# Interface edits in a minibinder against probable ribonuclease FitB

Target, probable ribonuclease FitB from Pseudomonadota: MYRYLFDTNIVSELYKLRNDKMDVNVRQWLRGVNPSQTNISCITLSEIKTGILLKARKDKEQSDRLNDWFENNVLKAYQTKAFVVNNDIALLASEYHIPNKMDLNDAYIAATAKYHNLILVTRNTKDFIRCDVRLFNPFETA

Starting binder, 66 residues: MFEEVLNKFSEEDKKAFFKLAKKIGATEEEIRKAVEELAEEYGYPKGVPYWMVYLYLEKKKEEAQQ

The two are predicted to dock like this:
């Protein structure tokens, strides 16, 4: 049974189900996924919370709705199983900045997937091509 | 247990779940069966997230129409 690491875009897609706006390909793929197969990085927790906090600067009501979702869905499901960035992951992530620097958070997420032998599930597989990790984009048709 | 699974949903998740279930015409009995099947098949003792219950229910409704 495959083990998946969801990036932030995939987790955000779960929020869209509340208004029946989830991408049809992602929805179809998720039907075959057991919750025990799904994982996230602690970096993804940080990215989601940061986005919610930034949103409060412009739209407090939407930020509050997103924070309610985050606490009752993301944290409830992943707070105790989210992967931390340990020393080995941090050092592996450093290698991804050669030959060219990549997004710091993406490097940590890719290193987490590599270290734990997870399939990195992302909309942006091109950003991770050189990280030598298994990739899957559920937004694309088979 | 159906009640146990629902009681783990937040109030906002319950509203979203039942709104979605209504759109596909799911009956209470269909919902109970979906919850029981997910809990038994996947062994998910700490609560099944509402999106999983809904997507499973949607899949079962589509299969029954074919």
């Amino acid at each position: 049974m495959y083990r998946y690491l969801f990036d932030t875009n995939i987790v955000s897609e779960l929020y869209k189900l509340r208004n029946d706006k989830m991408d049809v390909n992602v929805r179809q793929w998720l039907r075959g996924v057991n919750p025990s197969q799904t994982n996230i990085s602690c970096i993804t927790l940080s990215e989601i919370k940061t986005g919610i906090l930034l949103k409060a600067r412009k739209d407090k009501e939407q930020s509050d709705r997103l924070n309610d979702w985050f606490e009752n869905n993301v944290l409830k499901a992943y707070q105790t199983k989210a992967f931390v960035v340990n020393n080995d992951i941090a050092l592996l992530a450093s290698e991804y900045h050669i030959p060219n620097k990549m997004d710091l958070n993406d490097a940590y997420i890719a290193a987490t997937a590599k270290y734990h032998n997870l399939i990195l599930v992302t909309r942006n597989t091109k950003d991770f091509i050189r990280c030598d990790v298994r990739l899957f984009n559920p937004f694309e048709t088979a | 247990m159906f009640e146990e699974v629902l009681n783990k949903f937040s109030e906002e998740d319950k509203k979203a779940f039942f709104k979605l279930a209504k759109k596909i015409g799911a009956t209470e009995e269909e919902i109970r069966k979906a919850v029981e099947e997910l809990a038994e098949e996947y062994g998910y003792p700490k609560g099944v997230p509402y999106w999983m219950v809904y997507l499973y229910l949607e899949k079962k409704k589509e299969e029954a129409q074919q």

The site is mostly helical, with hydrophobic target residues (Leu14, Leu17, Leu30, Pro35) among charged and polar ones (Arg18, Asp20, Arg27, Arg31, Arg65, Asp68, Asn73, Lys76). The binder meets it mainly through helices 2 and 4. All structures and outcomes here are computed, not measured. Each variant is made from and compared with the incumbent, the best design so far.

## Leucine for Glu12, isoleucine for Gly47

With leucine in place of Glu12 and isoleucine in place of Gly47, the binder's predicted affinity increases. On helix 2, Glu12 only grazes target Arg18 and Asp68, whereas leucine rests against both and Arg65, plausibly using their side-chain carbons. Loop residue Ile47 brushes target Lys76, and binder Tyr50 gains contact with target Arg18. Either edit may be responsible, and both carry forward.

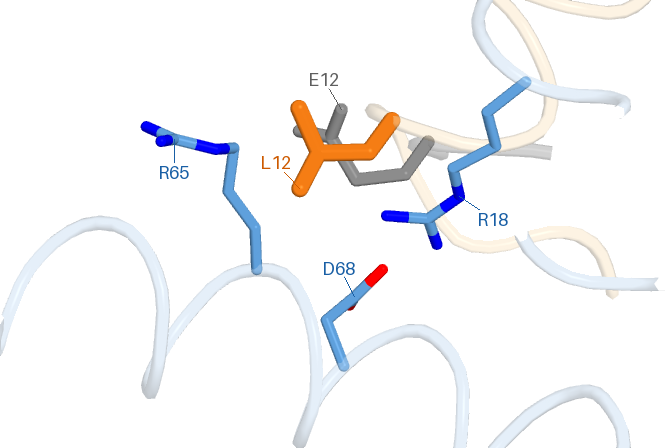
Leucine (orange) in place of binder Glu12 (gray), with target Arg18, Arg65 and Asp68 (blue). Each close-up shows one of several predicted models, with close polar atoms joined by dashes; some don't hold up in repeat predictions, and the text doesn't count them.

## Threonine for Leu12, aspartate for Lys46

The variant with threonine in place of Leu12 and aspartate in place of Lys46 is predicted to bind more weakly than the incumbent. Threonine hydrogen-bonds to target Arg18 and Asp68, which may not repay the loss of leucine's packing. In the binder's loop, Asp46 gives up lysine's faint contact with target Lys76 and Ala77.

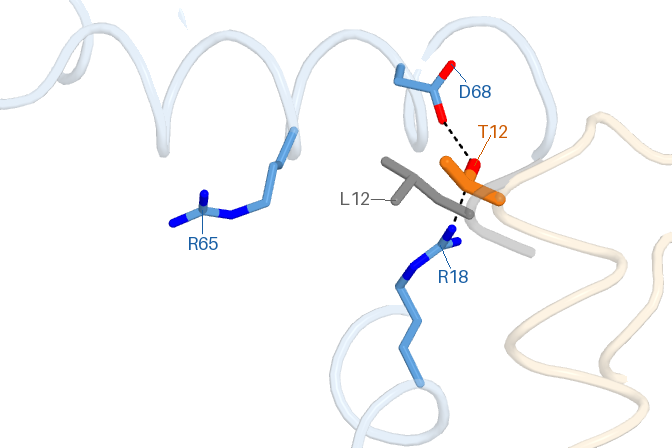
Threonine in place of binder Leu12, with target Arg18, Arg65 and Asp68.

## Serine for Asp13 and Tyr50

If the binder takes serine in place of both Asp13 and Tyr50, the complex is expected to be much less stable. In the incumbent, Asp13 forms a salt bridge with target Arg18 and a hydrogen bond with Asn73, while Tyr50 on helix 4 lies against target Leu17, Arg18 and Asn73. Serine is probably too short for either role, but the variant yields no reliable structure to check.

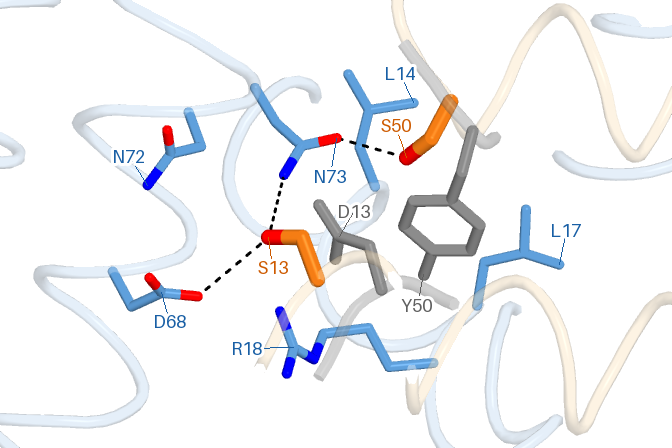
Serine in place of binder Asp13 and Tyr50, with target Leu17, Arg18, Asp68 and Asn73.

## Phenylalanine for Leu12, aspartate for Glu58

Predicted affinity with phenylalanine in place of Leu12 and aspartate in place of Glu58 stands far below the incumbent's. Of leucine's target partners, phenylalanine keeps only Asp68. On helix 4, Asp58 retains the salt bridges to target Arg27 and Arg31, but binder Tyr50 loses target Leu17 and binder Trp51 loses target Asn73, suggesting a shifted fit.

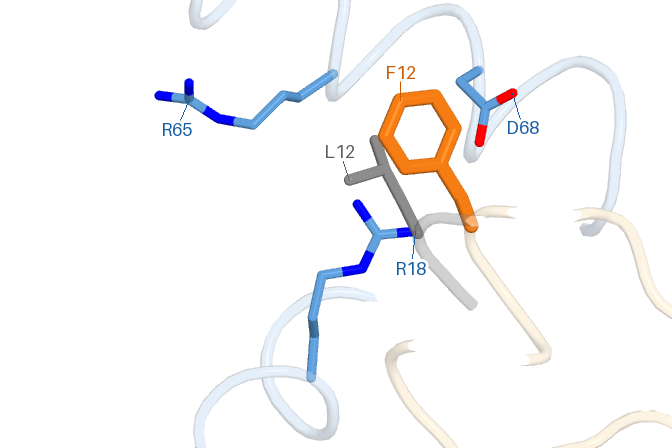
Phenylalanine in place of binder Leu12, with target Arg18, Arg65 and Asp68.

## Histidine for Leu12 and Pro49

With histidine in place of both Leu12 and Pro49, computed affinity decreases sharply. His12 trades leucine's packing for a hydrogen bond to target Asp68. In the loop, His49 keeps proline's contact with target Asn73, adds a hydrogen bond to it and reaches target Ala77. The new polar contacts may not cover the cost of removing water from the histidines.

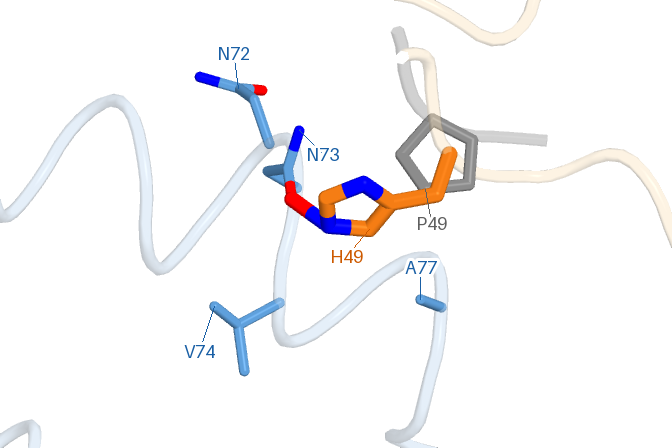
Histidine in place of binder Pro49, with target Asn72, Asn73, Val74 and Ala77.

## Aspartate for Glu11, alanine for Met52

The variant with aspartate in place of Glu11 and alanine in place of Met52 is modelled as a weaker binder than the incumbent. Neither acid at position 11 makes lasting contact with the target. On helix 4, Ala52 still meets target Pro35, though a methyl group presumably covers it less well. Binder Leu12 also loses contact with target Arg18.

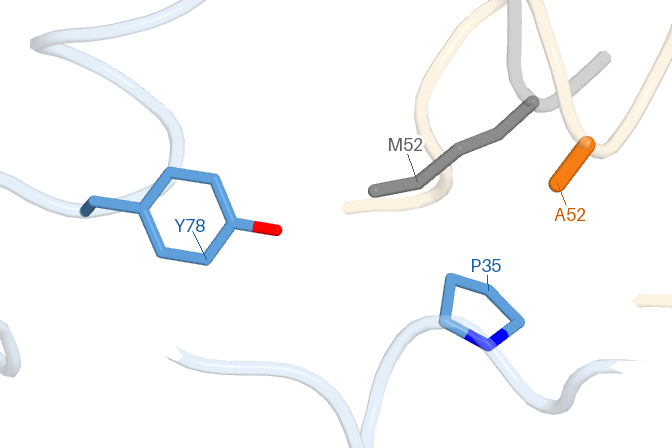
Alanine in place of binder Met52, with target Pro35 and Tyr78.

## Alanine for Leu20, arginine for Lys23

Given alanine in place of Leu20 and arginine in place of Lys23, both on binder helix 2, the complex is predicted to be far less stable. Alanine loses leucine's contact with target Leu17 and Asp20. Arginine preserves the salt bridge to target Asp20 but comes close to target Arg27. Lost packing and charge repulsion could both contribute.

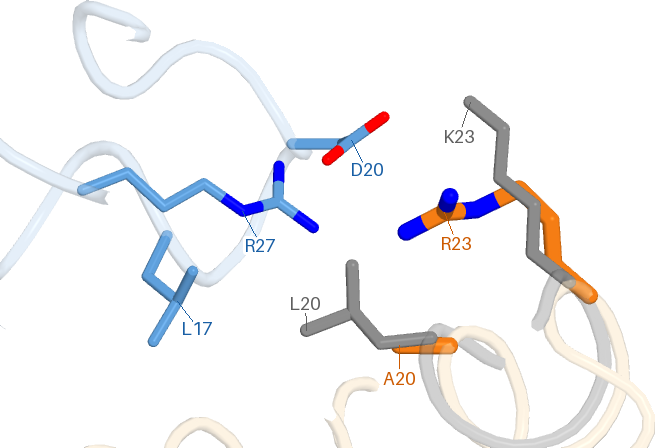
Alanine in place of binder Leu20 and arginine in place of Lys23, with target Leu17, Asp20 and Arg27.

## Threonine for Tyr42, phenylalanine for Tyr50

Computed affinity with threonine in place of Tyr42 and phenylalanine in place of Tyr50 stands about level with the incumbent's. On helix 3, Thr42 still touches target Pro35. Phe50 loses the hydrogen bond to the backbone of target Arg18 but stays against that residue and target Leu17, so the ring seems to matter more than its hydroxyl. Neither edit is kept.

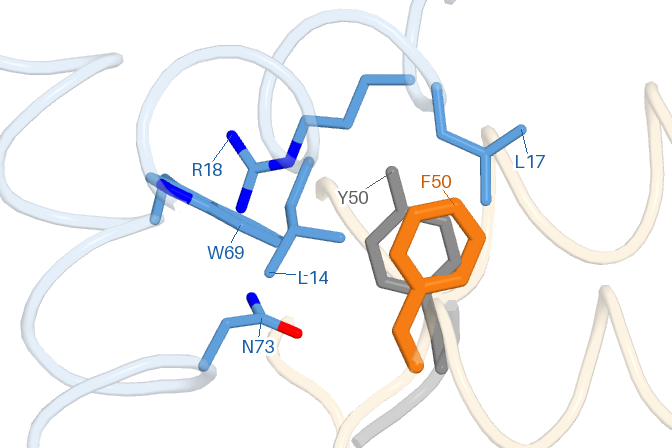
Phenylalanine in place of binder Tyr50, with target Leu17, Arg18 and Asn73.

## Histidine for Leu12, aspartate for Ala16

With histidine in place of Leu12 and aspartate in place of Ala16, predicted affinity falls steeply. His12 only skims target Arg18 and Asp68. One helical turn along, Asp16 gains a salt bridge to target Arg18, yet binder Leu20 loses target Asp20 and binder Tyr50 loses target Leu17. The added charge pair apparently cannot offset the lost packing.

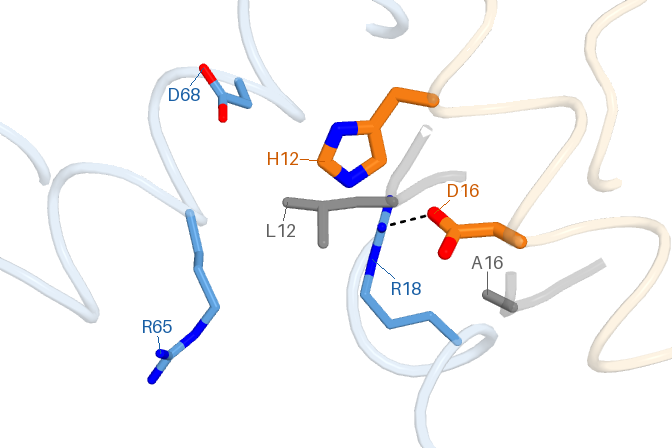
Histidine in place of binder Leu12 and aspartate in place of Ala16, with target Arg18, Arg65 and Asp68.

## Arginine for Leu12, leucine for Trp51

The variant with arginine in place of Leu12 and leucine in place of Trp51 is predicted to be a far weaker binder. Its placement on the target is uncertain, so any explanation rests on the incumbent. Arginine would bring positive charge beside target Arg18 and Arg65, and leucine may not fill the space tryptophan occupies against target Leu14 and Asn73.

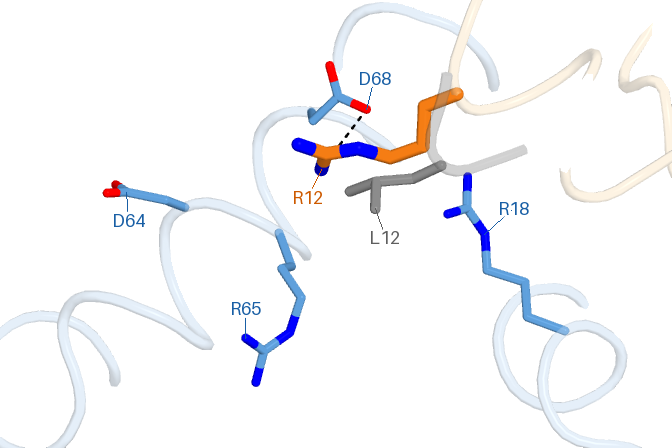
Arginine in place of binder Leu12, with target Arg18, Asp64, Arg65 and Asp68.

## Isoleucine for Met52, phenylalanine for Tyr54

If the binder acquires isoleucine in place of Met52 and phenylalanine in place of Tyr54, the complex is expected to be more stable. These helix 4 positions keep their target partners, Pro35 and Leu17 respectively, so the contacts do not explain the gain. A less flexible side chain at 52 or a less polar one at 54 may suit those nonpolar neighbours. Both edits join the incumbent.

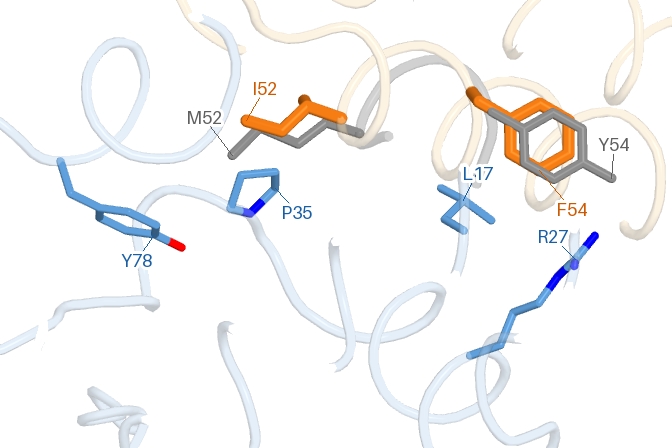
Isoleucine in place of binder Met52 and phenylalanine in place of Tyr54, with target Leu17, Arg27, Pro35 and Tyr78.

## Asparagine for Asp13, aspartate for Ile47

Modelled affinity with asparagine in place of Asp13 and aspartate in place of Ile47 stands far below the incumbent's. Asn13 keeps the hydrogen bond to target Asn73 but loses the salt bridge to Arg18, while Asp47 stays against target Lys76. Binder Leu12 also loses its packing with target Arg18, and binder Tyr50 its hydrogen bond there, hinting that the salt bridge organizes this region.

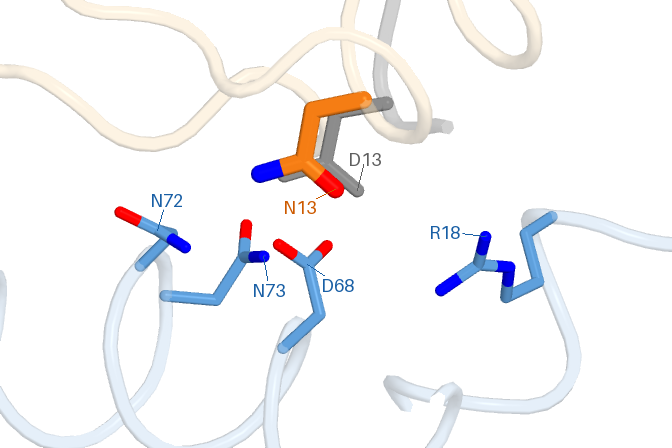
Asparagine in place of binder Asp13, with target Arg18, Asp68, Asn72 and Asn73.

## Lysine for Ser10, tyrosine for Ala16

With lysine in place of Ser10 and tyrosine in place of Ala16, predicted affinity decreases greatly. No dependable model of the complex emerges. In the incumbent, loop residue Ser10 hydrogen-bonds to target Asp68 and touches Asn72, and binder Ala16 sits against target Arg18. Larger side chains may not fit these spaces.

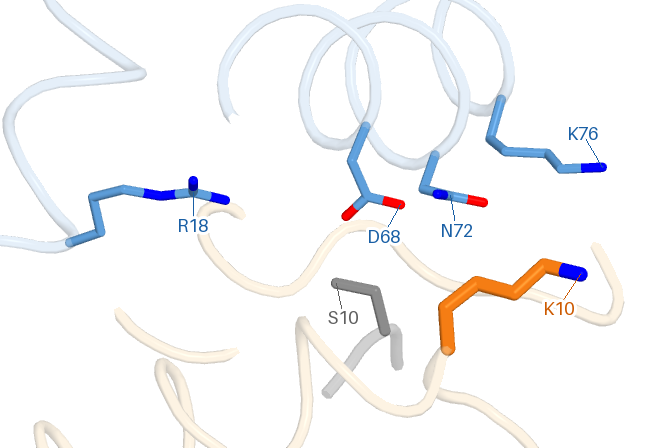
Lysine in place of binder Ser10, with target Arg18, Asp68, Asn72 and Lys76.

## Phenylalanine for Leu12, asparagine for Tyr50

The variant with phenylalanine in place of Leu12 and asparagine in place of Tyr50 is computed to bind much more weakly. Here Phe12 keeps all of leucine's partners, whereas Asn50 loses target Leu17 and Arg18 and makes only a backbone hydrogen bond to target Asn73. The missing ring is a plausible cause, though the edits are not separated.

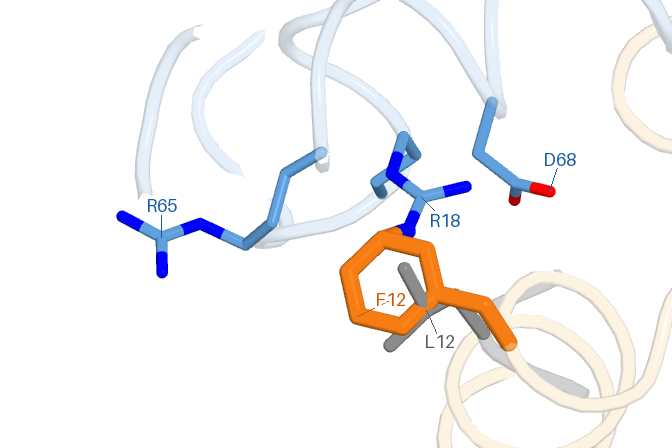
Phenylalanine in place of binder Leu12, with target Arg18, Arg65 and Asp68.

## Glutamate for Leu12, alanine for Ile52

Given glutamate in place of Leu12 and alanine in place of Ile52, the complex is predicted to be less stable. As in the starting design, Glu12 hardly reaches target Arg18 and Asp68, and it forms no salt bridge despite the nearby arginines. Ala52 stays against target Pro35. Both edits remove nonpolar surface, which may account for the decline.

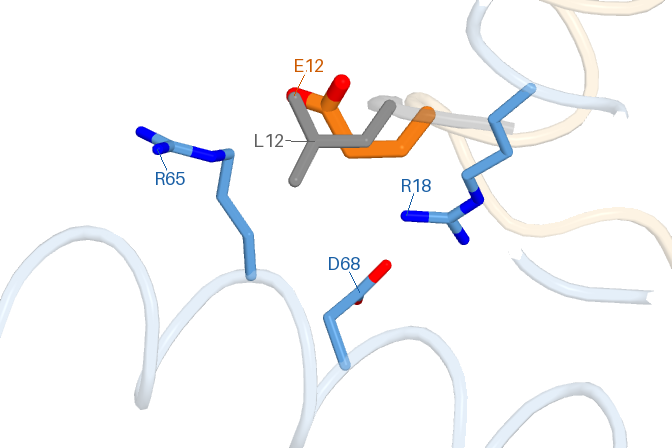
Glutamate in place of binder Leu12, with target Arg18, Arg65 and Asp68.

## Arginine for Leu38, tyrosine for Glu62

Predicted affinity with arginine in place of Leu38 and tyrosine in place of Glu62 stands far above the incumbent's. On helix 3, Arg38 reaches target Pro35, where leucine has no consistent contact. On helix 4, Tyr62 replaces a salt bridge to target Arg31 with packing, perhaps because aromatic rings sit well against arginine's flat guanidinium group. Their separate contributions are unknown, and both carry forward.

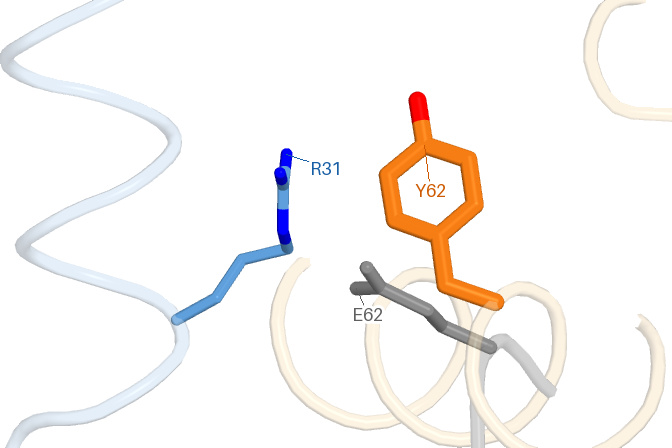
Tyrosine in place of binder Glu62, with target Arg31.

## Leucine for Ile47, methionine for Trp51

With leucine in place of Ile47 and methionine in place of Trp51, computed affinity drops sharply. Binder residue 47 switches from target Lys76 to Pro35, suggesting that its loop rearranges. Met51 keeps target Leu14 but loses Asn73, perhaps because a slender chain cannot span what tryptophan's broad ring does.

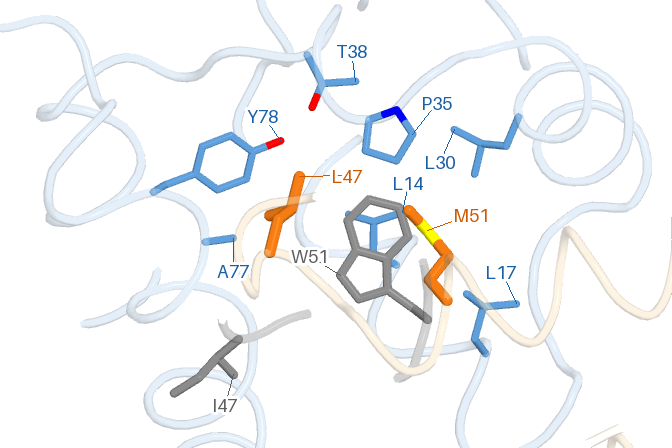
Leucine in place of binder Ile47 and methionine in place of Trp51, with target Leu14, Leu30, Pro35 and Tyr78.

## The final design

The best design overall: MFEEVLNKFSELDKKAFFKLAKKIGATEEEIRKAVEERAEEYGYPKIVPYWIVFLYLEKKKYEAQQ

It differs from the start by Leu12, Arg38, Ile47, Ile52, Phe54 and Tyr62, and is predicted to bind far more strongly, with a confidently modelled interface.

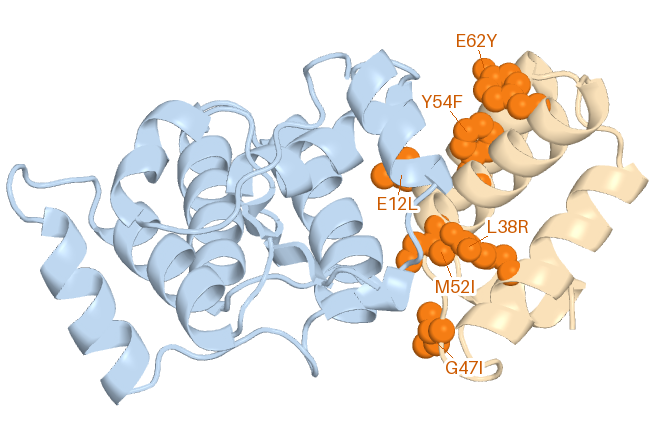
The final complex, with the target pale blue, the binder pale orange and side chains that differ from the start as orange spheres.

## What FitB wants from a binder

Because the edits come in pairs, preferences at single positions are inferences. Around target Arg18, the predictions favor a binder with leucine at 12 for packing, aspartate at 13 for the salt bridge and an aromatic ring at 50, with small residues at 10 and 16. Further along helix 2, they favor keeping Leu20 and Lys23 opposite target Asp20.

Over the hydrophobic patch, they favor substantial nonpolar side chains: tryptophan at 51 against target Leu14, isoleucine at 52 against target Pro35 and phenylalanine at 54 against target Leu17. Elsewhere they favor isoleucine at 47 beside target Lys76, glutamate at 58 bridging target Arg27 and Arg31, and arginine at 38 together with tyrosine at 62, meeting target Pro35 and Arg31.

The predictions argue against shrinking binder positions 20, 50, 51 or 52, neutralizing 13, enlarging 10 or 16, or making 12 polar. Although the site is rich in charges, variants that gain hydrogen bonds or salt bridges while giving up packing generally have lower predicted affinity.